# A nanobody against Csm2

The binder covers a patch where one face of a helix meets neighbouring loops on the target, the CRISPR type III A-associated protein Csm2 from Galbibacter. All structures and outcomes here are computed predictions, not binding measurements.

Target sequence: MKNIRQLVSNCREGNKKEIKKFIKELESREKTTPLLEAYSAVATAYKAKIALNPLKKIELLNTYKEAMDTIVEQQKSYEIVFLRFMIEKNIPYGLGLSNNLMQDYTYLTENTKEIEEQDFEESFQKFMNKFMELNRLS

Starting nanobody: QVQLVESGGGLVRPGGSLRLSCAASGSNIRVLMMGWYRQAPGKQRELVARIFGYTEIDYADSVKGRFTISRDNAKNAVYLQMNSLKPEDTAVYYCNAIIKLRSVEEYWGQGTQVTVSS

Predicted starting complex, target first:
């Protein structure tokens, strides 16, 4: 998980090389847990970000959304909900694909104790906390 | 059931301006992308500008700083303000949209001629 978390953290600047590294890491893995499935869905969303064809971008975003919403419905954790919030904040407004922003923001702000309980790497905790600070909904 | 209605083409001198308009008609539609492509005689159709969703805008390098795309979400309309026109901008301009009605499909306008000439 440390490597995957570092790779996704490196994608925040939109650097295509870092995005491709993250996608390749997830494409080479067997998805044995809901968390790995959630990161695989995030990789699908990043494939949409770098795709050139608009129809392909929309297809990939729909694939992401179906997968991620199913995963969150089956297992709600701080990290998984954070991943959905992060992606939905970055989906262009007006596509109808960011309908979980308020409920996820509420969950994340009400469950910050899970960060301490899960003993995340300090760099990843800072990444998540900085993202939440920069993306307040209220 | 979806139609793209284009307007605004014409003849203009170099350095002049034109504004293209395109509106998507239909009930219960969601417009996912709208934009403009152009095709000059003997050349491939190329992207000019597009808006993905409401806010993600792409421009061809050849028009950056001269053309501005905008969208009126209430009207499902897209506009292309073309300033500092050059003879090289002469082409048929096509409205393009990706629209969800029952499924996600791509639509094209009939095209409008833009001619930049002395």
């Amino acid at each position: 998980m440390k490597n995957i978390r570092q790779l996704v953290s490196n994608c925040r600047e939109g650097n295509k090389k870092e995005i491709k590294k993250f996608i390749k890491e997830l494409e080479s893995r067997e998805k044995t847990t809901p968390l790995l499935e959630a990161y695989s869905a995030v990789a699908t969303a990043y494939k949409a970000k770098i795709a050139l064809n608009p129809l392909k971008k929309i297809e990939l975003l729909n694939t992401y959304k179906e997968a991620m919403d199913t995963i969150v419905e089956q297992q709600k954790s701080y990290e998984i909900v954070f991943l959905r919030f992060m992606i939905e904040k970055n989906i262009p407004y007006g596509l109808g694909l960011s309908n979980n922003l308020m409920q996820d923001y509420t969950y994340l702000t009400e469950n910050t104790k899970e960060i301490e309980e899960q003993d995340f790497e300090e760099s990843f905790q800072k990444f998540m906390n900085k993202f939440m600070e920069l993306n307040r909904l209220s | 059931q979806v139609q793209l209605v284009e307007s605004g083409g014409g003849l203009v001198r170099p350095g002049g301006s034109l504004r293209l308009s395109c509106a998507a008609s239909g009930s219960n539609i969601r417009v996912l992308m709208m934009g403009w492509y152009r095709q000059a005689p003997g050349k491939q159709r190329e992207l000019v500008a597009r808006i993905f969703g409401y806010t993600e805008i792409d421009y061809a390098d050849s028009v950056k700083g001269r053309f501005t795309i905008s969208r009126d979400n209430a009207k499902n309309a897209v506009y292309l303000q073309m300033n500092s026109l050059k003879p090289e901008d002469t082409a048929v301009y096509y409205c393009n949209a990706i629209i969800k009605l029952r499924s996600v499909e791509e639509y094209w306008g009939q095209g409008t001629q833009v001619t930049v000439s002395s």

The helix supplies Pro54, Leu55 and Ile58, while the loops supply Leu52 and the stretch from Pro92 to Gly96. Numbering is sequential along each chain, with no antibody scheme. Each mutant is made from, and compared with, the best design so far, called the incumbent.

## 1. G53L

Binder Gly53, in CDR2, grazes target Pro92, Tyr93 and Leu95. Against the incumbent, G53L is predicted to bind more weakly. No reliable pose emerges. Leucine may crowd the target loop or disturb a turn that needs glycine's flexibility.

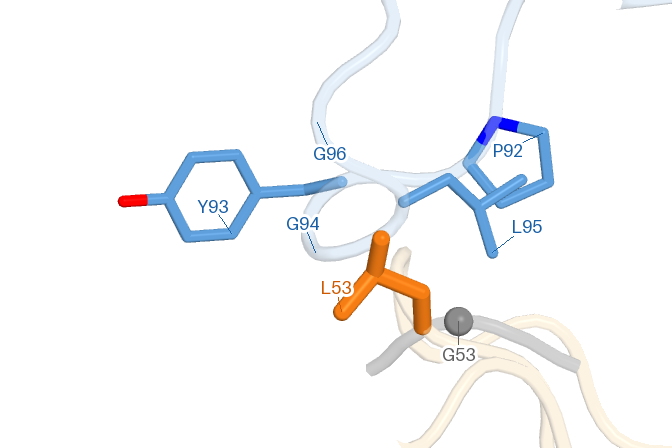
G53L overlaid on the earlier pose near target Pro92 to Gly96, with the old side chain gray, the new one orange and target residues blue. These views use one predicted model apiece and draw its polar contacts as dashes; the text counts only contacts that most of the models share.

## 2. I98P

Binder Ile98, in CDR3, rests against target Pro54, Leu55 and Ile58. I98P is probably a far worse binder, according to the prediction. Its placement is uncertain. Proline removes a branched hydrophobic side chain and constrains the backbone, and either could undermine the fit.

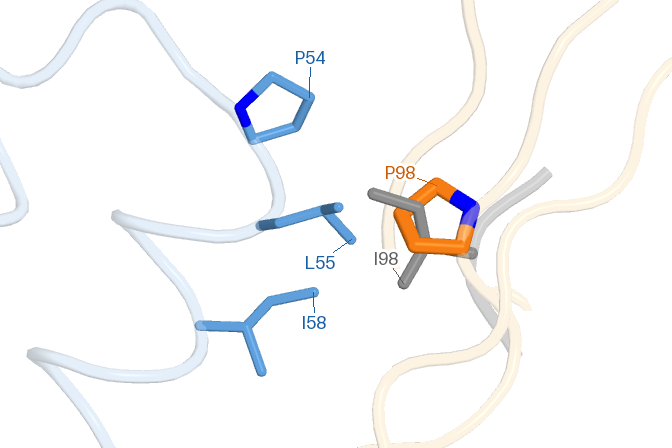
I98P beside target Pro54, Leu55 and Ile58.

## 3. Y54F

Binder Tyr54, in CDR2, lies against target Tyr93 and Gly94 and shares a backbone-to-backbone hydrogen bond with Tyr93. With Y54F in place, predicted binding roughly matches the incumbent's. Phenylalanine preserves these interactions, so the hydroxyl seems dispensable. Tyrosine stays.

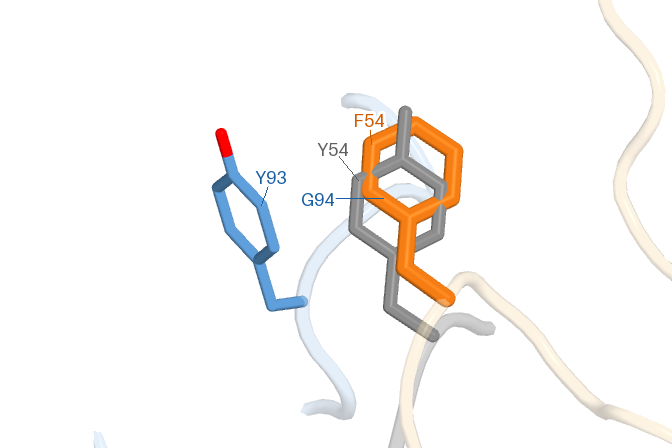
Y54F beside target Tyr93 and Gly94.

## 4. F52S

Binder Phe52, in CDR2, bridges helix and loop, contacting target Lys57, Ile58, Pro92 and Leu95. The F52S mutant is expected to lose much of its affinity. It has no dependable pose, and serine is probably too small and polar to cover this hydrophobic surface.

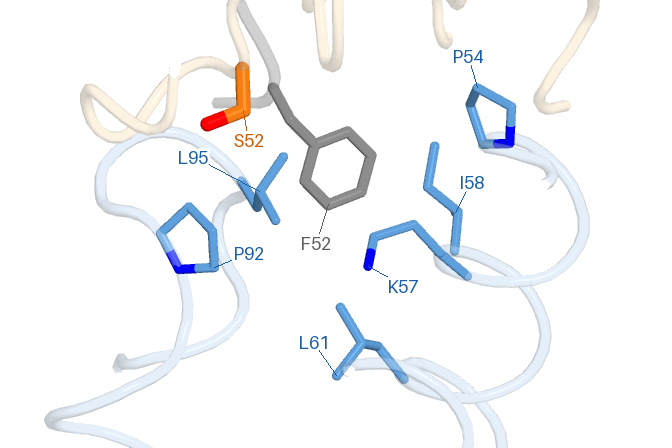
F52S overlaid on the earlier pose near target Lys57, Ile58, Pro92 and Leu95.

## 5. D58T

Binder Asp58, in CDR2, makes no lasting contact with the target. The predicted effect of D58T on binding is favorable, and this mutant becomes the incumbent. Threonine makes no lasting contact either, so contacts do not explain the gain.

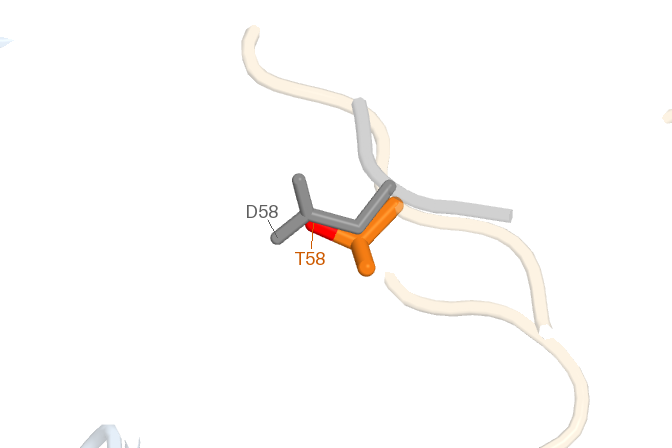
D58T, with no target residue close enough to draw.

## 6. L32F and Y54D

Binder Leu32, in CDR1, touches target Ile58 and Leu95, while binder Tyr54 sits on Tyr93 and Gly94. Compared with the incumbent, the pair gives much weaker predicted binding. The complex cannot be placed with confidence. Trading an aromatic ring for a charge could be costly, but this mutant alone cannot separate the mutations.

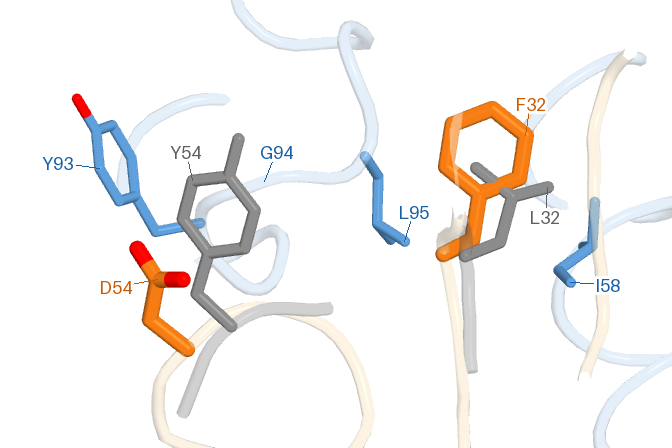
L32F and Y54D overlaid on the earlier pose near target Ile58, Tyr93, Gly94 and Leu95.

## 7. L32F

Now only binder Leu32, against target Ile58 and Leu95, changes. The prediction marks L32F as probably neutral, and leucine stays. Phenylalanine reaches the same partners, although binder Arg50 loses contact with target Pro54. This tolerance points to Y54D as the likely cause of the previous loss.

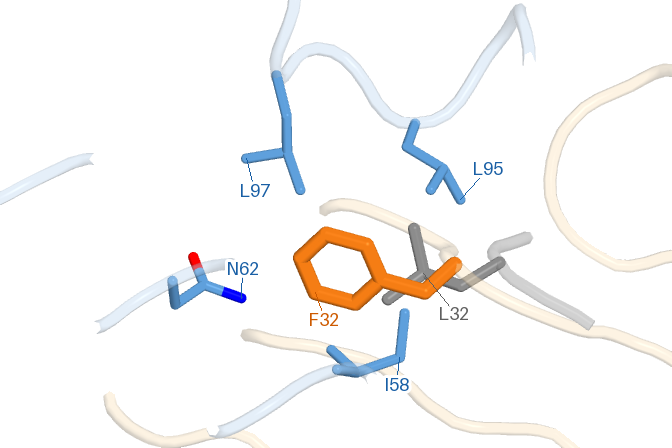
L32F beside target Ile58, Asn62, Leu95 and Leu97.

## 8. R50Y

Binder Arg50, in CDR2, leans on target Pro54. With R50Y in place, the binder is predicted to outbind the incumbent, which it replaces. Tyrosine keeps that contact and hydrogen-bonds to the backbone of target Leu52, while binder Phe52 gains a contact with target Leu61. An uncharged ring plausibly suits this nonpolar neighbourhood better than arginine does.

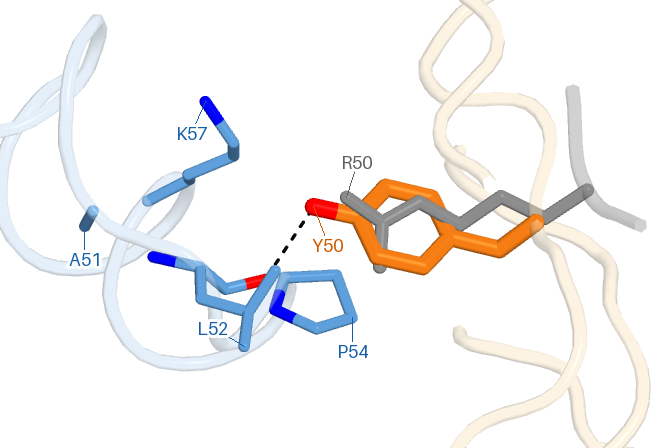
R50Y beside target Ala51, Leu52, Pro54 and Lys57.

## 9. M34L and F52L

Binder Met34, in CDR1, has no steady target partner, whereas binder Phe52 now touches target Pro54, Lys57, Ile58, Leu61, Pro92 and Leu95. The double mutant is expected to gain affinity, and both mutations carry forward.

Binder Leu34 also lacks steady contact, and binder Leu52 retains only target Ile58, Pro92 and Leu95. A smaller hydrophobic side chain apparently suffices at binder position 52, but the contacts do not explain the gain, and neither mutation can be credited alone.

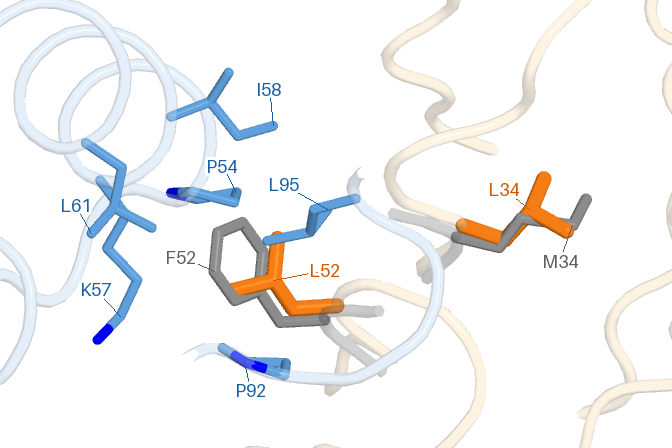
F52L and M34L, with target Pro54, Lys57, Ile58, Leu61, Pro92 and Leu95.

## 10. L32W and Y54L

Binder Leu32 meets target Ile58 and Leu95, and binder Tyr54 meets Tyr93 and Gly94. The computed effect of L32W with Y54L is detrimental to binding. Tryptophan adds a contact with target Asn62, and leucine keeps tyrosine's partners and backbone hydrogen bond. Tryptophan may be too bulky, or leucine may cover the target loop less well than a ring.

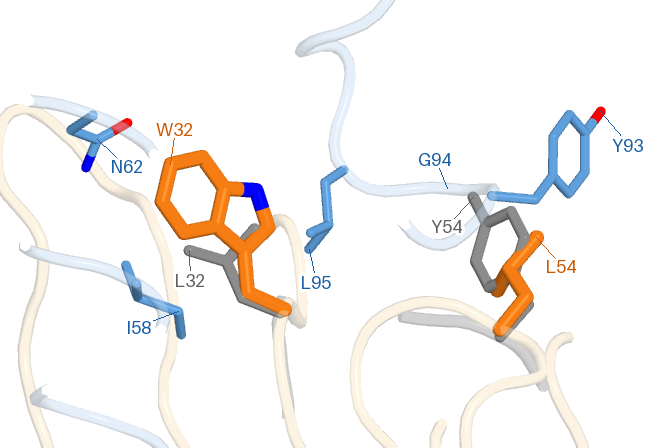
L32W and Y54L beside target Ile58, Asn62, Tyr93, Gly94 and Leu95.

## 11. L32H and E56F

Binder Leu32 contacts target Ile58 and Leu95, while binder Glu56, in CDR2, rests on Pro92. Relative to the incumbent, L32H with E56F is modelled as binding far more weakly. Both new residues keep the old partners, so contacts leave the drop unexplained. Polar histidine may suit its hydrophobic neighbours poorly, though losing glutamate could also matter.

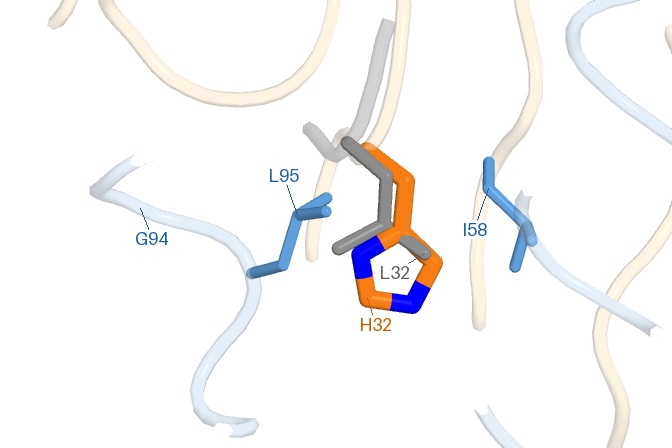
L32H beside target Ile58, Gly94 and Leu95.

## 12. I98T

Binder Ile98 spans target Pro54, Leu55 and Ile58. I98T is predicted to make a worse binder. Threonine reaches only target Ile58. It is branched like isoleucine but shorter and more polar, so it probably leaves part of the helix face uncovered.

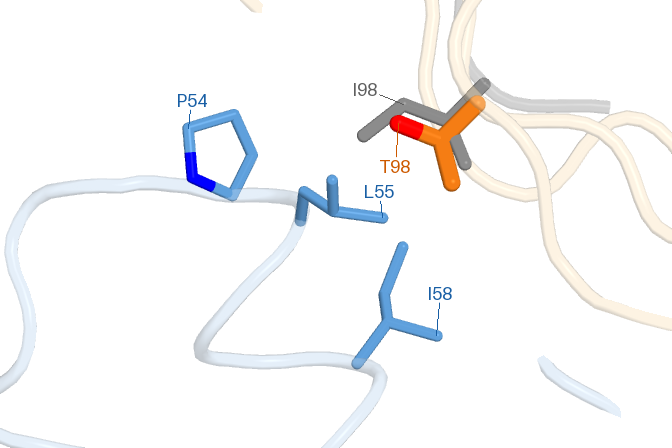
I98T beside target Pro54, Leu55 and Ile58.

## 13. I98L

The same binder Ile98, against target Pro54, Leu55 and Ile58, now becomes leucine. With I98L in place, the binder is expected to perform about as well as the incumbent. Leucine keeps all these partners, suggesting that size and hydrophobicity matter more than the branch point. Isoleucine stays.

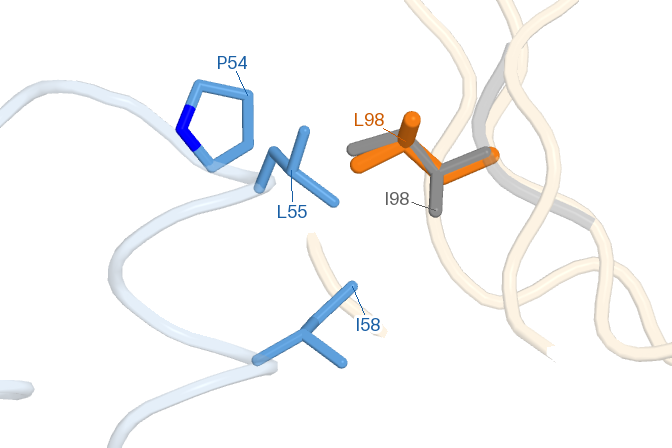
I98L beside target Pro54, Leu55 and Ile58.

## 14. Y50R and T58D

These mutations restore two starting residues. Binder Tyr50 touches target Pro54 and hydrogen-bonds to the backbone of target Leu52, a residue that binder Thr58 just brushes. The mutant is predicted to lose a great deal of affinity.

Arginine keeps both of tyrosine's interactions, so the hydrogen bond alone is unlikely to explain tyrosine's advantage. Aspartate makes no steady contact, and binder framework residue Leu47 loses its contact with target Leu52. Charged side chains may disrupt packing around that target leucine, though their separate shares are unknown.

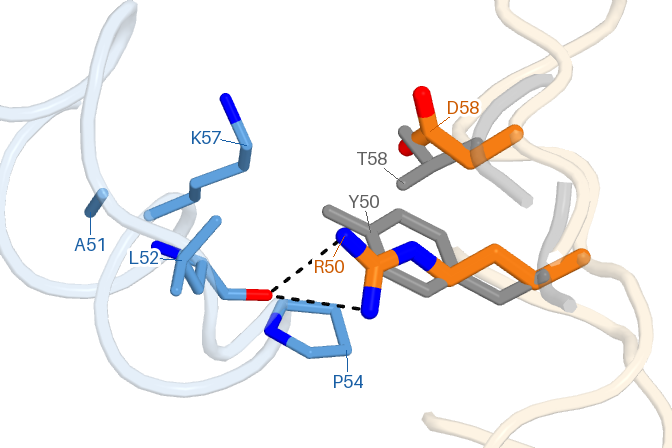
Y50R and T58D, with target Ala51, Leu52, Pro54 and Lys57.

## 15. N28G and L101A

Neither binder Asn28, in CDR1, nor binder Leu101, in CDR3, touches the target consistently. The predicted effect of N28G with L101A on binding is about neutral, and the incumbent stays. The replacements also lack steady contacts, as befits positions outside the interface.

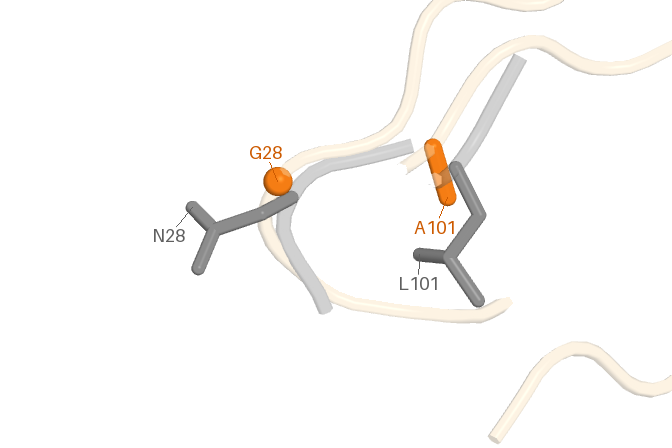
N28G and L101A, with no target residue close enough to draw.

## 16. Y54E and I98R

Binder Tyr54 lies on target Tyr93 and Gly94, and binder Ile98 on target Pro54, Leu55 and Ile58. Against the incumbent, Y54E with I98R gives far weaker predicted binding. No trustworthy pose results. Both mutations bring charge to uncharged surfaces, and either could be responsible.

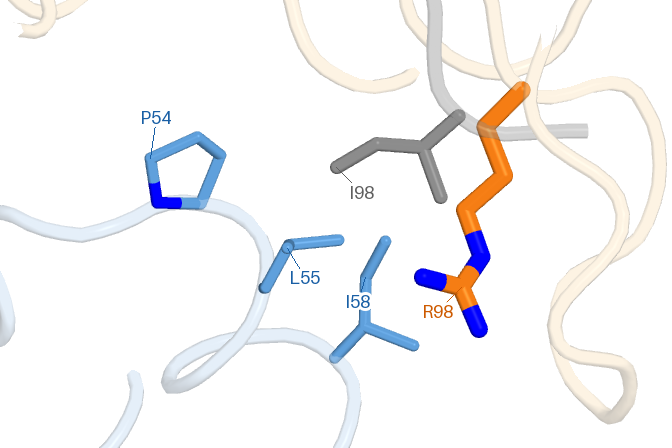
I98R beside target Pro54, Leu55 and Ile58.

## The final design

The best design is mutant 9, carrying M34L, R50Y, F52L and D58T. Its predicted binding is far better than the starting nanobody's, and its interface is modelled with moderate confidence.

Final sequence: QVQLVESGGGLVRPGGSLRLSCAASGSNIRVLMLGWYRQAPGKQRELVAYILGYTEITYADSVKGRFTISRDNAKNAVYLQMNSLKPEDTAVYYCNAIIKLRSVEEYWGQGTQVTVSS

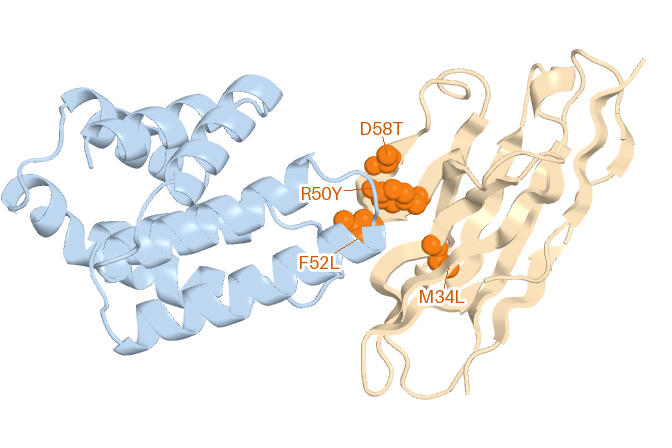
The final complex, with the target pale blue, the binder pale orange and side chains that differ from the start as orange spheres.

## What this target wants

The predictions favor hydrophobic coverage of both helix and loops. Binder position 98 suits isoleucine or leucine against target Pro54, Leu55 and Ile58. Binder positions 32 and 52 accept leucine or phenylalanine between target Ile58 and Leu95, with leucine at 52 tested only alongside M34L.

At the loops, the predictions favor glycine at binder position 53 and an aromatic ring at 54, whose backbone pairs with target Tyr93. Near target Leu52, they prefer binder Tyr50 and Thr58 to the original charged residues. Binder Met33, Leu47 and Glu56 complete the interface but are never tested individually.

The changes to avoid are leucine at binder position 53, serine at 52, proline or threonine at 98, and probably charge at 54 or 98. Tryptophan and histidine at binder position 32 are suspect, though each appears only in a double mutant.